Q: The target is acyl carrier protein from Streptomyces, a small protein that holds growing acyl chains during biosynthesis.

Target sequence: MSEITVTTGSQTLDKEELRLLVADILDLDPAEVTDEAHFVDDLDVDSLMALEIAVRLEREYEVKLAEPELASVTSLQSTHALLQDKLQEKA

Starting design, an 89-residue minibinder: SISIKELAKLAEEIEKELEELYIEYRKDDDDDERRRKIEEIEKLIEKFQEYLVEVIKENKDDDDDDDDLIDYFRKKYERFPRILKLLAA

Predicted structure:
């Protein structure tokens, strides 16, 4: 597994970079942020933490997340899928 | 004196204001109303930080259990200035 490399030109979002970003926001070890772990139910994310995640994602990936899309920011896997779709729209 | 309850109330207010800024003011970046909202939140965060210092001072002498709760508040709400800075940029 290579080190984290941003390959934006391929329209493929690096899930490991996203894991590191989310873990940083949540002050967790990246290993705790598993693909399926539910942010609220498994990682104790509250509304303030959820807000920071949303704001950081928009800033880092230069996207805007509408309220219905925020409902998909519930795990690393669902967030990755959402951002992948958003980045494809942008391209 | 300032209680933990008062600190928690102020924190709840700041969270509400940050959410409102994110949801309702995001499209109109140069709006005077948005700018005033940011300034209001800045003042609330400064007040929260002052309250936190007072609560820490008042609980330092006698109560180890309150130290854990205060530490939780301090760590959790370090997010306030971080989130505002991102929204204001």
């Amino acid at each position: 597994m290579s080190e984290i490399t941003v390959t934006t030109g391929s329209q493929t979002l690096d899930k490991e970079e996203l894991r590191l970003l989310v873990a940083d926001i949540l002050d967790l070890d990246p290993a705790e942020v598993t693909d399926e772990a539910h942010f609220v139910d498994d990682l104790d994310v509250d509304s303030l933490m959820a807000l920071e995640i949303a704001v950081r994602l928009e800033r880092e990936y230069e996207v805007k997340l509408a309220e219905p899309e925020l409902a998909s920011v519930t795990s690393l896997q669902s967030t990755h899928a959402l951002l992948q779709d958003k980045l494809q729209e942008k391209a | 004196s300032i209680s933990i309850k008062e600190l928690a109330k102020l924190a709840e207010e700041i969270e509400k204001e940050l959410e409102e800024l994110y949801i309702e003011y995001r499209k109109d970046d140069d709006d005077d109303e948005r700018r005033r909202k940011i300034e209001e939140i800045e003042k609330l965060i400064e007040k929260f930080q002052e309250y936190l210092v007072e609560v820490i001072k008042e609980n330092k002498d006698d109560d180890d259990d309150d130290d854990d709760l205060i530490d939780y508040f301090r760590k959790k709400y370090e997010r306030f200035p971080r989130i505002l800075k991102l929204l204001a940029a």

What is the site like?

A: It is mostly helical. The target's Leu48, Met49, Leu51, Ala54 and Val55 form a nonpolar patch among acidic Asp46, Glu52 and Glu58 and basic Arg56 and Arg59. The binder meets it mainly with helices 1 and 3. All structures and effects described here come from models and have not been checked by experiment.

Q: What do p.Arg79Lys and p.Ala89Pro do to the starting binder?

A: Predicted binding is greatly reduced. In helix 3, Arg79 forms a salt bridge with the target's Glu52, hydrogen-bonds to its Ile25 backbone and lies against Leu48 and Met49. Lysine keeps all but the Leu48 contact, while binder Tyr22 and Ile23 also lose contacts. Pro89 gives up only a faint touch on target Arg59. Charge alone may not replace arginine's broad, flat tip, though proline could share the blame.

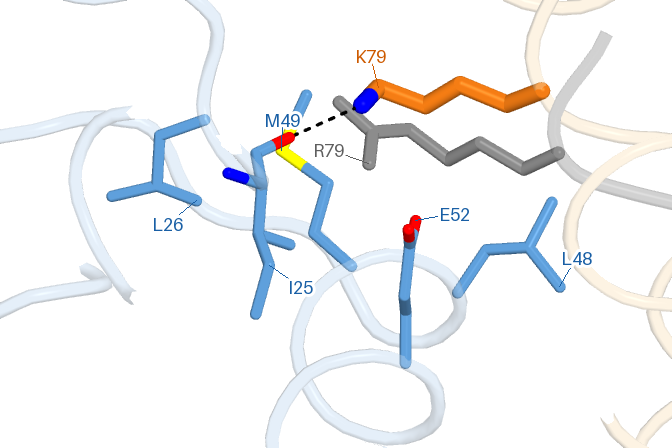
Binder p.Arg79Lys near target Ile25, Leu48, Met49 and Glu52, with the old side chain gray, the new one orange and target residues blue. Throughout, dashed lines are the polar contacts of just the one model drawn; the description keeps to bonds found in a majority of the models.

Q: And p.Arg79Phe with p.Lys85Arg?

A: The predicted effect is strongly negative. Phe79 still rests against the target's Leu48 and Met49, but its ring can supply neither the salt bridge nor the backbone hydrogen bond, which probably matters most. Position 85 merely loses a glancing contact with target Arg59.

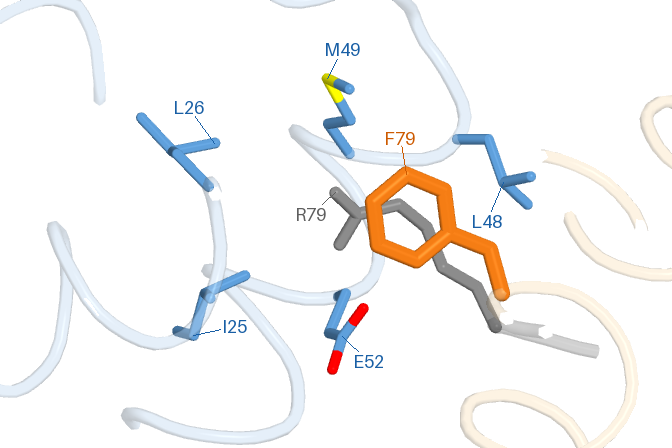
Binder p.Arg79Phe beside target Ile25, Leu48, Met49 and Glu52.

Q: How does p.Arg26Lys fare alongside p.Arg79Ser?

A: This mutant underperforms badly in silico. Lys26, in a binder loop, preserves arginine's salt bridge to target Glu58 and hydrogen bond to the Leu65 backbone. Short Ser79 only grazes target Leu48, making it the likelier cause.

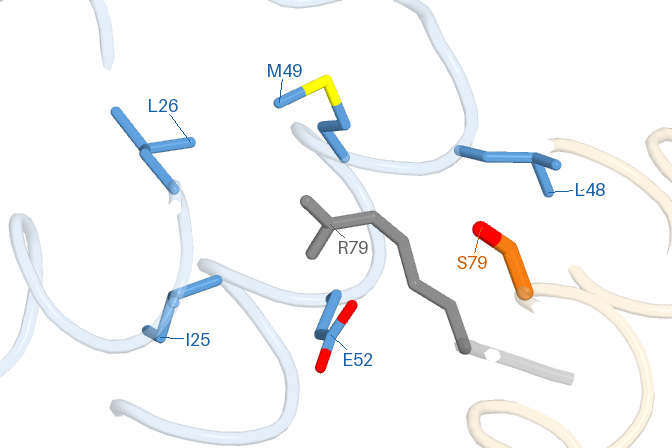
Binder p.Arg79Ser with target Ile25, Leu48, Met49 and Glu52.

Q: Further along helix 3, what about p.Ile83Met and p.Leu86Phe?

A: Predicted affinity decreases sharply. Met83 trades the target's Leu48 for Val55, keeping Leu51 and Glu52. Phe86 retains leucine's contacts with target Val55, Arg56 and Arg59 and adds a backbone hydrogen bond to Arg59. However, binder Tyr22 leaves target Ala54, and binder Arg26 loses its backbone hydrogen bond. The longer side chains may disturb how the binder sits.

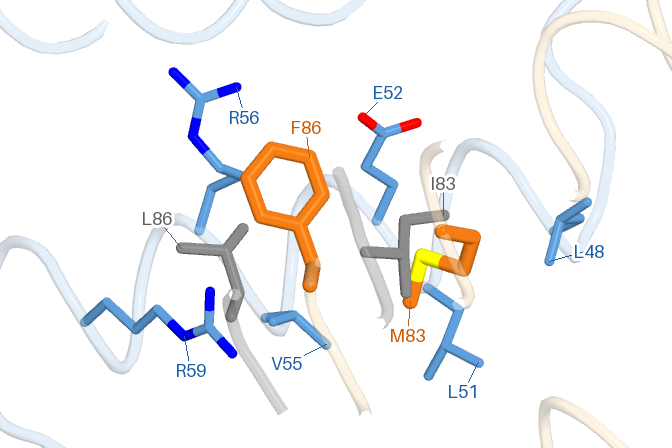
Binder p.Ile83Met and p.Leu86Phe among target Leu48, Leu51, Glu52, Val55, Arg56 and Arg59.

Q: What follows from p.Ile23Thr and p.Lys76Arg?

A: Predicted binding is essentially unchanged. Lys76 only skims the target's Asp46 and Leu48, whereas arginine pairs with the first and leans on the second. In helix 1, Thr23 loses isoleucine's contact with target Glu67, while binder Tyr22 gains target Leu70. These shifts may cancel or simply matter little.

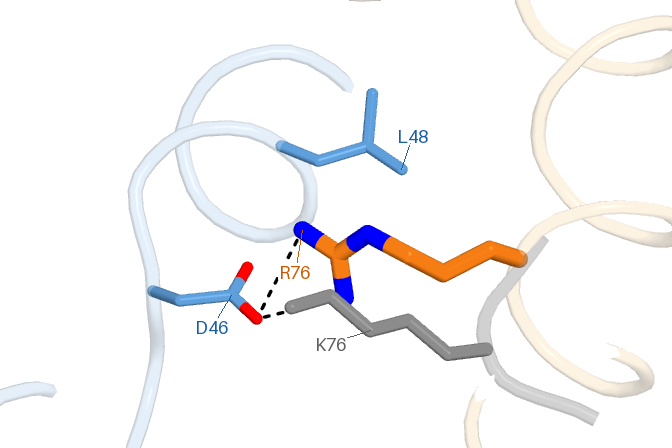
Binder p.Lys76Arg near target Asp46 and Leu48.

Q: And p.Lys76Ile with p.Ile83Val?

A: The pair is computed to be unfavorable. Ile76 settles against the target's Leu48, but Val83, a carbon shorter than isoleucine, loses Leu48 and keeps Leu51 and Glu52. Thinner packing at the center is plausible as a cause, though neither change is isolated.

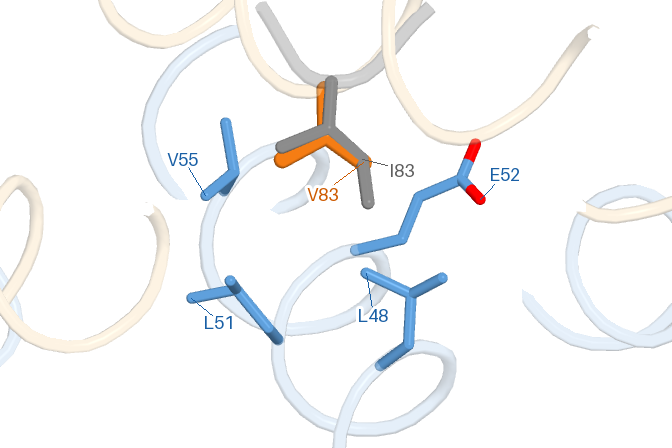
Binder p.Ile83Val facing target Leu48, Leu51, Glu52 and Val55.

Q: What happens with p.Arg79Ile and p.Arg82Lys?

A: Predicted affinity decreases steeply. Lys82 maintains arginine's salt bridge with target Glu52, but Ile79 has no lasting contact. Binder Leu86 and Leu87 lose target Arg59 and Val55 respectively, while helix 1 picks up Ser47 and Leu48. This suggests that the binder shifts without Arg79.

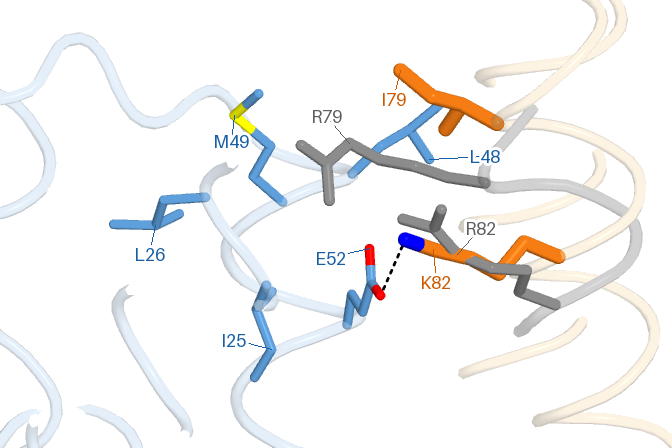
Binder p.Arg79Ile and p.Arg82Lys near target Ile25, Leu48, Met49 and Glu52.

Q: What about p.Lys76Ala and p.Lys85Ser?

A: Predicted binding is improved, and this mutant replaces the start as the running best. Both lysines touch the target only lightly; Ala76 still brushes its Leu48, and Ser85 makes no persistent contact. The gains appear elsewhere, as binder Tyr72 hydrogen-bonds to target Asp46 and binder Glu15 rests against target Ser47. Trimming long, flexible side chains may let their neighbors settle, but the credit cannot be divided.

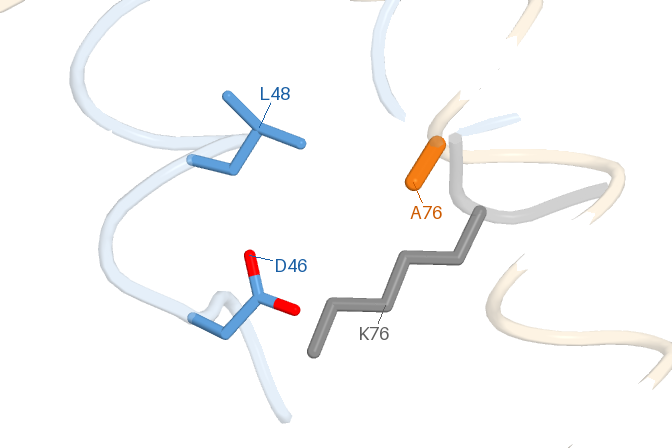
Binder p.Lys76Ala beside target Asp46 and Leu48.

Q: With Ala76 and Ser85 carried forward, what do p.Leu86Lys and p.Ala89Val do?

A: The mutant underperforms the running best in silico. Lys86 keeps the target's Val55 and Arg56 but loses Arg59, and brings a positive charge close to Arg56. Val89 now reaches Arg59, apparently without making up for the likely repulsion.

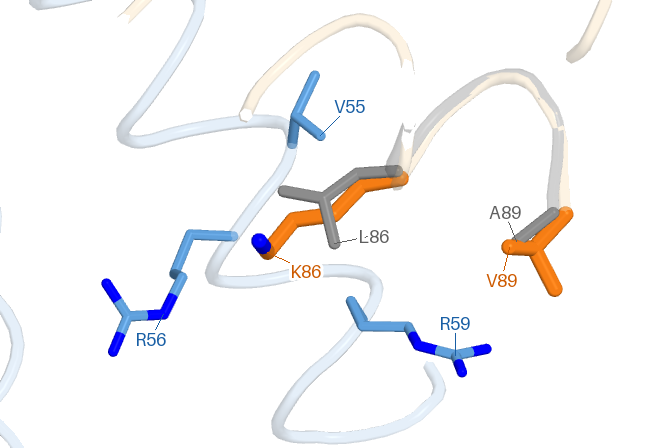
Binder p.Leu86Lys and p.Ala89Val near target Val55, Arg56 and Arg59.

Q: And p.Asp71Lys with p.Lys75His, early in helix 3?

A: The predicted effect is about neutral. Position 71 stays clear of the target. Unlike lysine, His75 engages it, hydrogen-bonding to Asp46 and contacting Leu48 and Met49. Binder Tyr72 loses its own bond to Asp46, so despite gains elsewhere this may be largely an exchange.

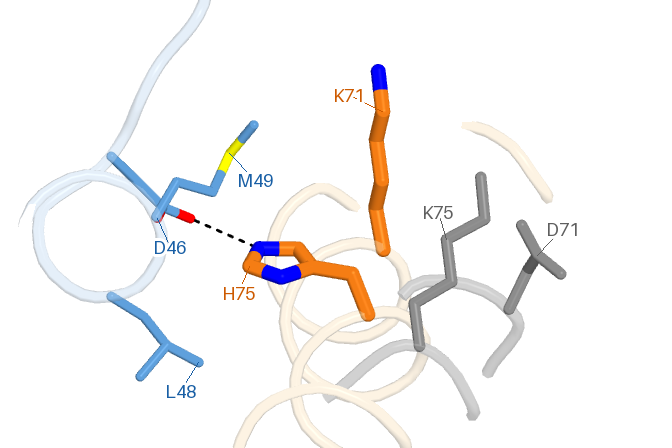
Binder p.Lys75His and p.Asp71Lys with target Asp46, Leu48 and Met49.

Q: How do p.Glu15Tyr and p.Leu86Ile fare?

A: Predicted affinity increases, making this the running best. In helix 1, Tyr15 gives up glutamate's hydrogen bonds to the target's Ser47 and Leu48 backbone, but lies against both residues and extends to Leu51. Ile86 keeps leucine's partners. An uncharged side chain may suit the nonpolar patch better, although either change could be responsible. The gain comes even though binder Ile83 loses Leu48 and binder Arg82 nears target Arg56, a like charge.

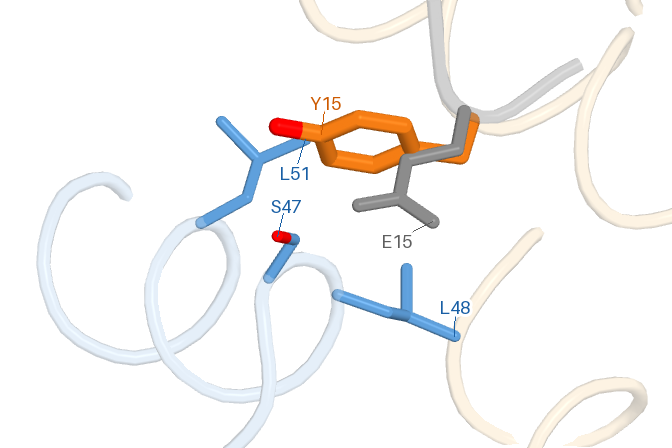
Binder p.Glu15Tyr against target Ser47, Leu48 and Leu51.

Q: Keeping Tyr15 and Ile86 too, what about p.Glu19Ile and p.Arg79Ser?

A: Predicted binding is much reduced. Ile19 in helix 1 firms up glutamate's faint contact with target Leu51. Ser79 touches target Leu48 and hydrogen-bonds to Glu52, but the salt bridge and the Ile25 and Met49 contacts disappear. The added packing seems unable to compensate.

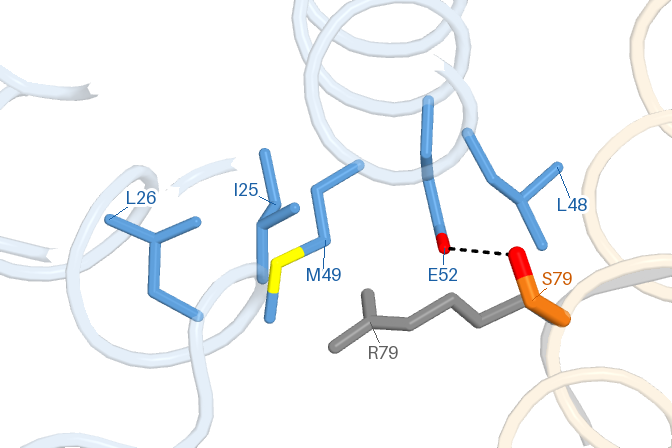
Binder p.Arg79Ser near target Ile25, Leu48, Met49 and Glu52.

Q: And p.Tyr15Thr with p.Lys75His?

A: The mutant roughly matches the running best in silico. Thr15 keeps the target's Ser47 and Leu48 but falls short of Leu51. His75 hydrogen-bonds to target Asp27, which lysine only grazes, and binder Ile86 loses target Arg56. Unless histidine masks a loss, position 15 does not need a ring.

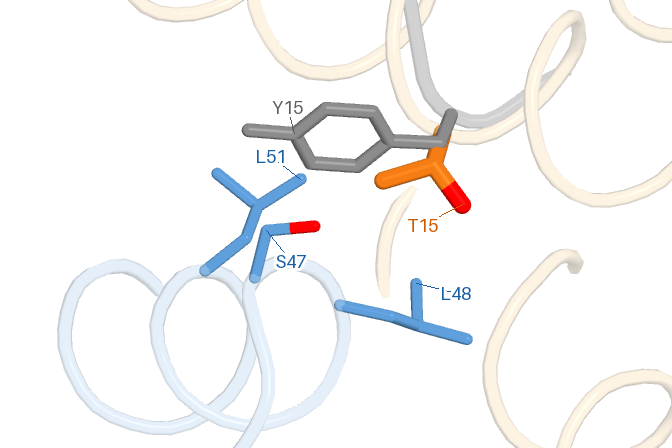
Binder p.Tyr15Thr beside target Ser47, Leu48 and Leu51.

Q: What do p.Arg26Lys and p.Ala89Gln do?

A: Predicted affinity holds about steady. Lys26 again reproduces arginine's bonds to the target's Glu58 and Leu65 backbone, and the terminal Gln89 just brushes target Arg59. This supports attributing the earlier loss with Lys26 to Ser79.

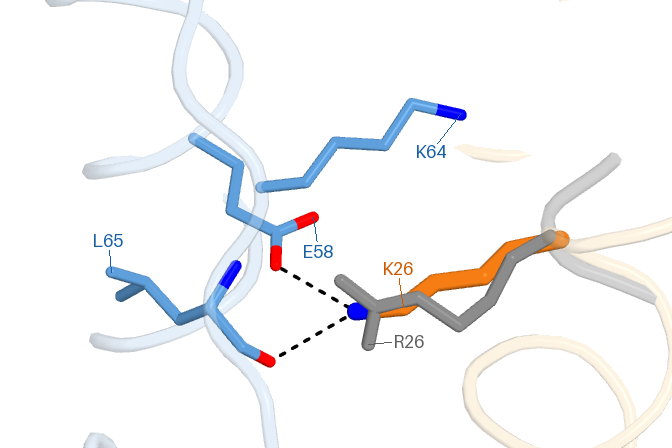
Binder p.Arg26Lys with target Glu58, Lys64 and Leu65.

Q: How about p.Ala11Lys and p.Asp71Lys?

A: Predicted binding is effectively unchanged. Lys11 reaches from helix 1 to form a salt bridge with target Asp46, which alanine cannot do, and binder Ile83 regains target Leu48. Position 71 remains out of contact. A salt bridge at the rim may earn little because water competes for both charges.

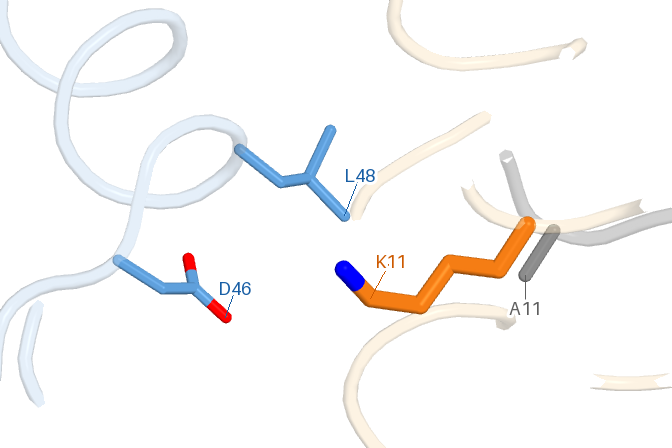
Binder p.Ala11Lys near target Asp46 and Leu48.

Q: And p.Asp67Arg together with p.Arg79Ser?

A: The combination is computed to be unfavorable. Binder position 67 has no stable target contact with either side chain. Ser79 again offers only contact with target Leu48 and a hydrogen bond to Glu52, so losing Arg79 is the probable cause. The contacts do not explain why this drop is smaller than with the other Ser79 mutants.

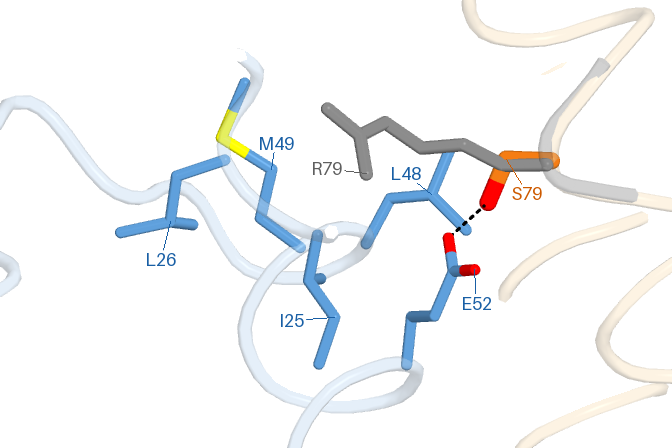
Binder p.Arg79Ser alongside target Ile25, Leu48, Met49 and Glu52.

Q: What comes of p.Phe80Ile and p.Ile86Asp?

A: The predicted effect is negative. Ile80 contacts target Leu48, as phenylalanine does. Asp86 keeps target Val55 and forms a salt bridge with Arg59, but no longer lies along Arg56 and Arg59. Binder Tyr22 gains contacts, while Tyr15 loses target Ser47 and Leu51. Even a complementary charge may suit position 86 less than a nonpolar side chain, though Ile80 could contribute.

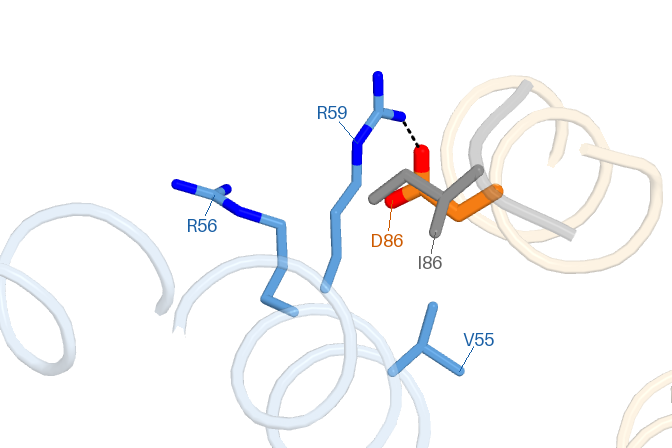
Binder p.Ile86Asp facing target Val55, Arg56 and Arg59.

Q: And p.Tyr22Phe with p.Phe80Gly?

A: Predicted affinity decreases greatly. In helix 1, Phe22 keeps tyrosine's contacts with the target's Leu51, Ala54, Val55 and Glu58 and adds Leu70, but lacks the hydroxyl that bonds to Glu58. Gly80 hardly reaches target Leu48, and glycine tends to destabilize helices. Either loss could account for the result.

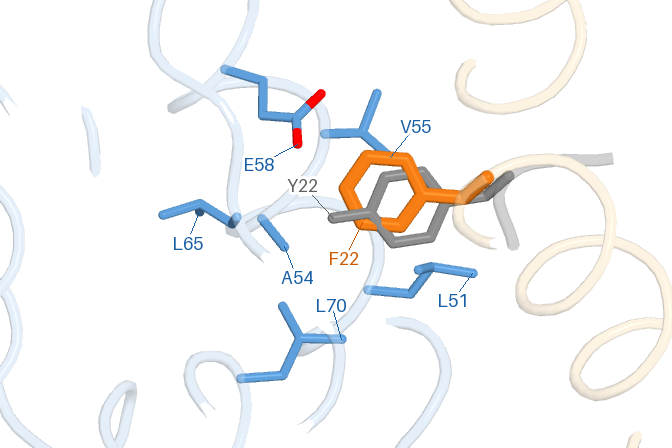
Binder p.Tyr22Phe among target Leu51, Ala54, Val55, Glu58, Leu65 and Leu70.

Q: Which design is best overall?

A: The one carrying p.Glu15Tyr, p.Lys76Ala, p.Lys85Ser and p.Leu86Ile. It outperforms the start in silico, and its interface is modelled with confidence.

Final sequence: SISIKELAKLAEEIYKELEELYIEYRKDDDDDERRRKIEEIEKLIEKFQEYLVEVIKENKDDDDDDDDLIDYFRKAYERFPRILSILAA

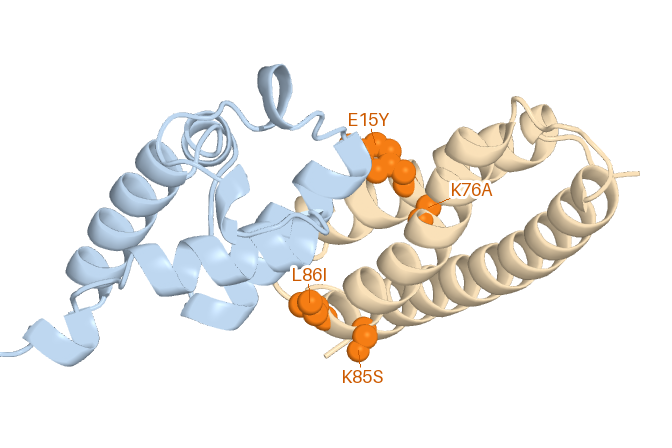
The whole final complex, with the target pale blue, the binder pale orange and side chains that differ from the start as orange spheres.

Q: What does this target want from a binder?

A: The predictions most consistently favor Arg79, which joins the target's Glu52 and Ile25 backbone while covering Leu48 and Met49. Every mutant replacing it fares worse, though each carries another change. Binder Arg82 also pairs with Glu52, and either arginine or lysine at position 26 serves target Glu58 and Leu65.

Over the target's Leu48, Leu51 and Val55, the models favor keeping binder Tyr22 with its hydroxyl, Phe80, Ile83 and Leu87. They also favor isoleucine or leucine at 86 and an uncharged tyrosine or threonine at 15. Small residues at 76 and 85 do well together, accompanied by a hydrogen bond from binder Tyr72 to target Asp46.

The predictions argue against a charge or an aromatic ring at 86, resizing Ile83, and combining Phe22 with Gly80, although all these results come from paired changes. Extra salt bridges or hydrogen bonds at the rim bring no clear predicted gain by themselves.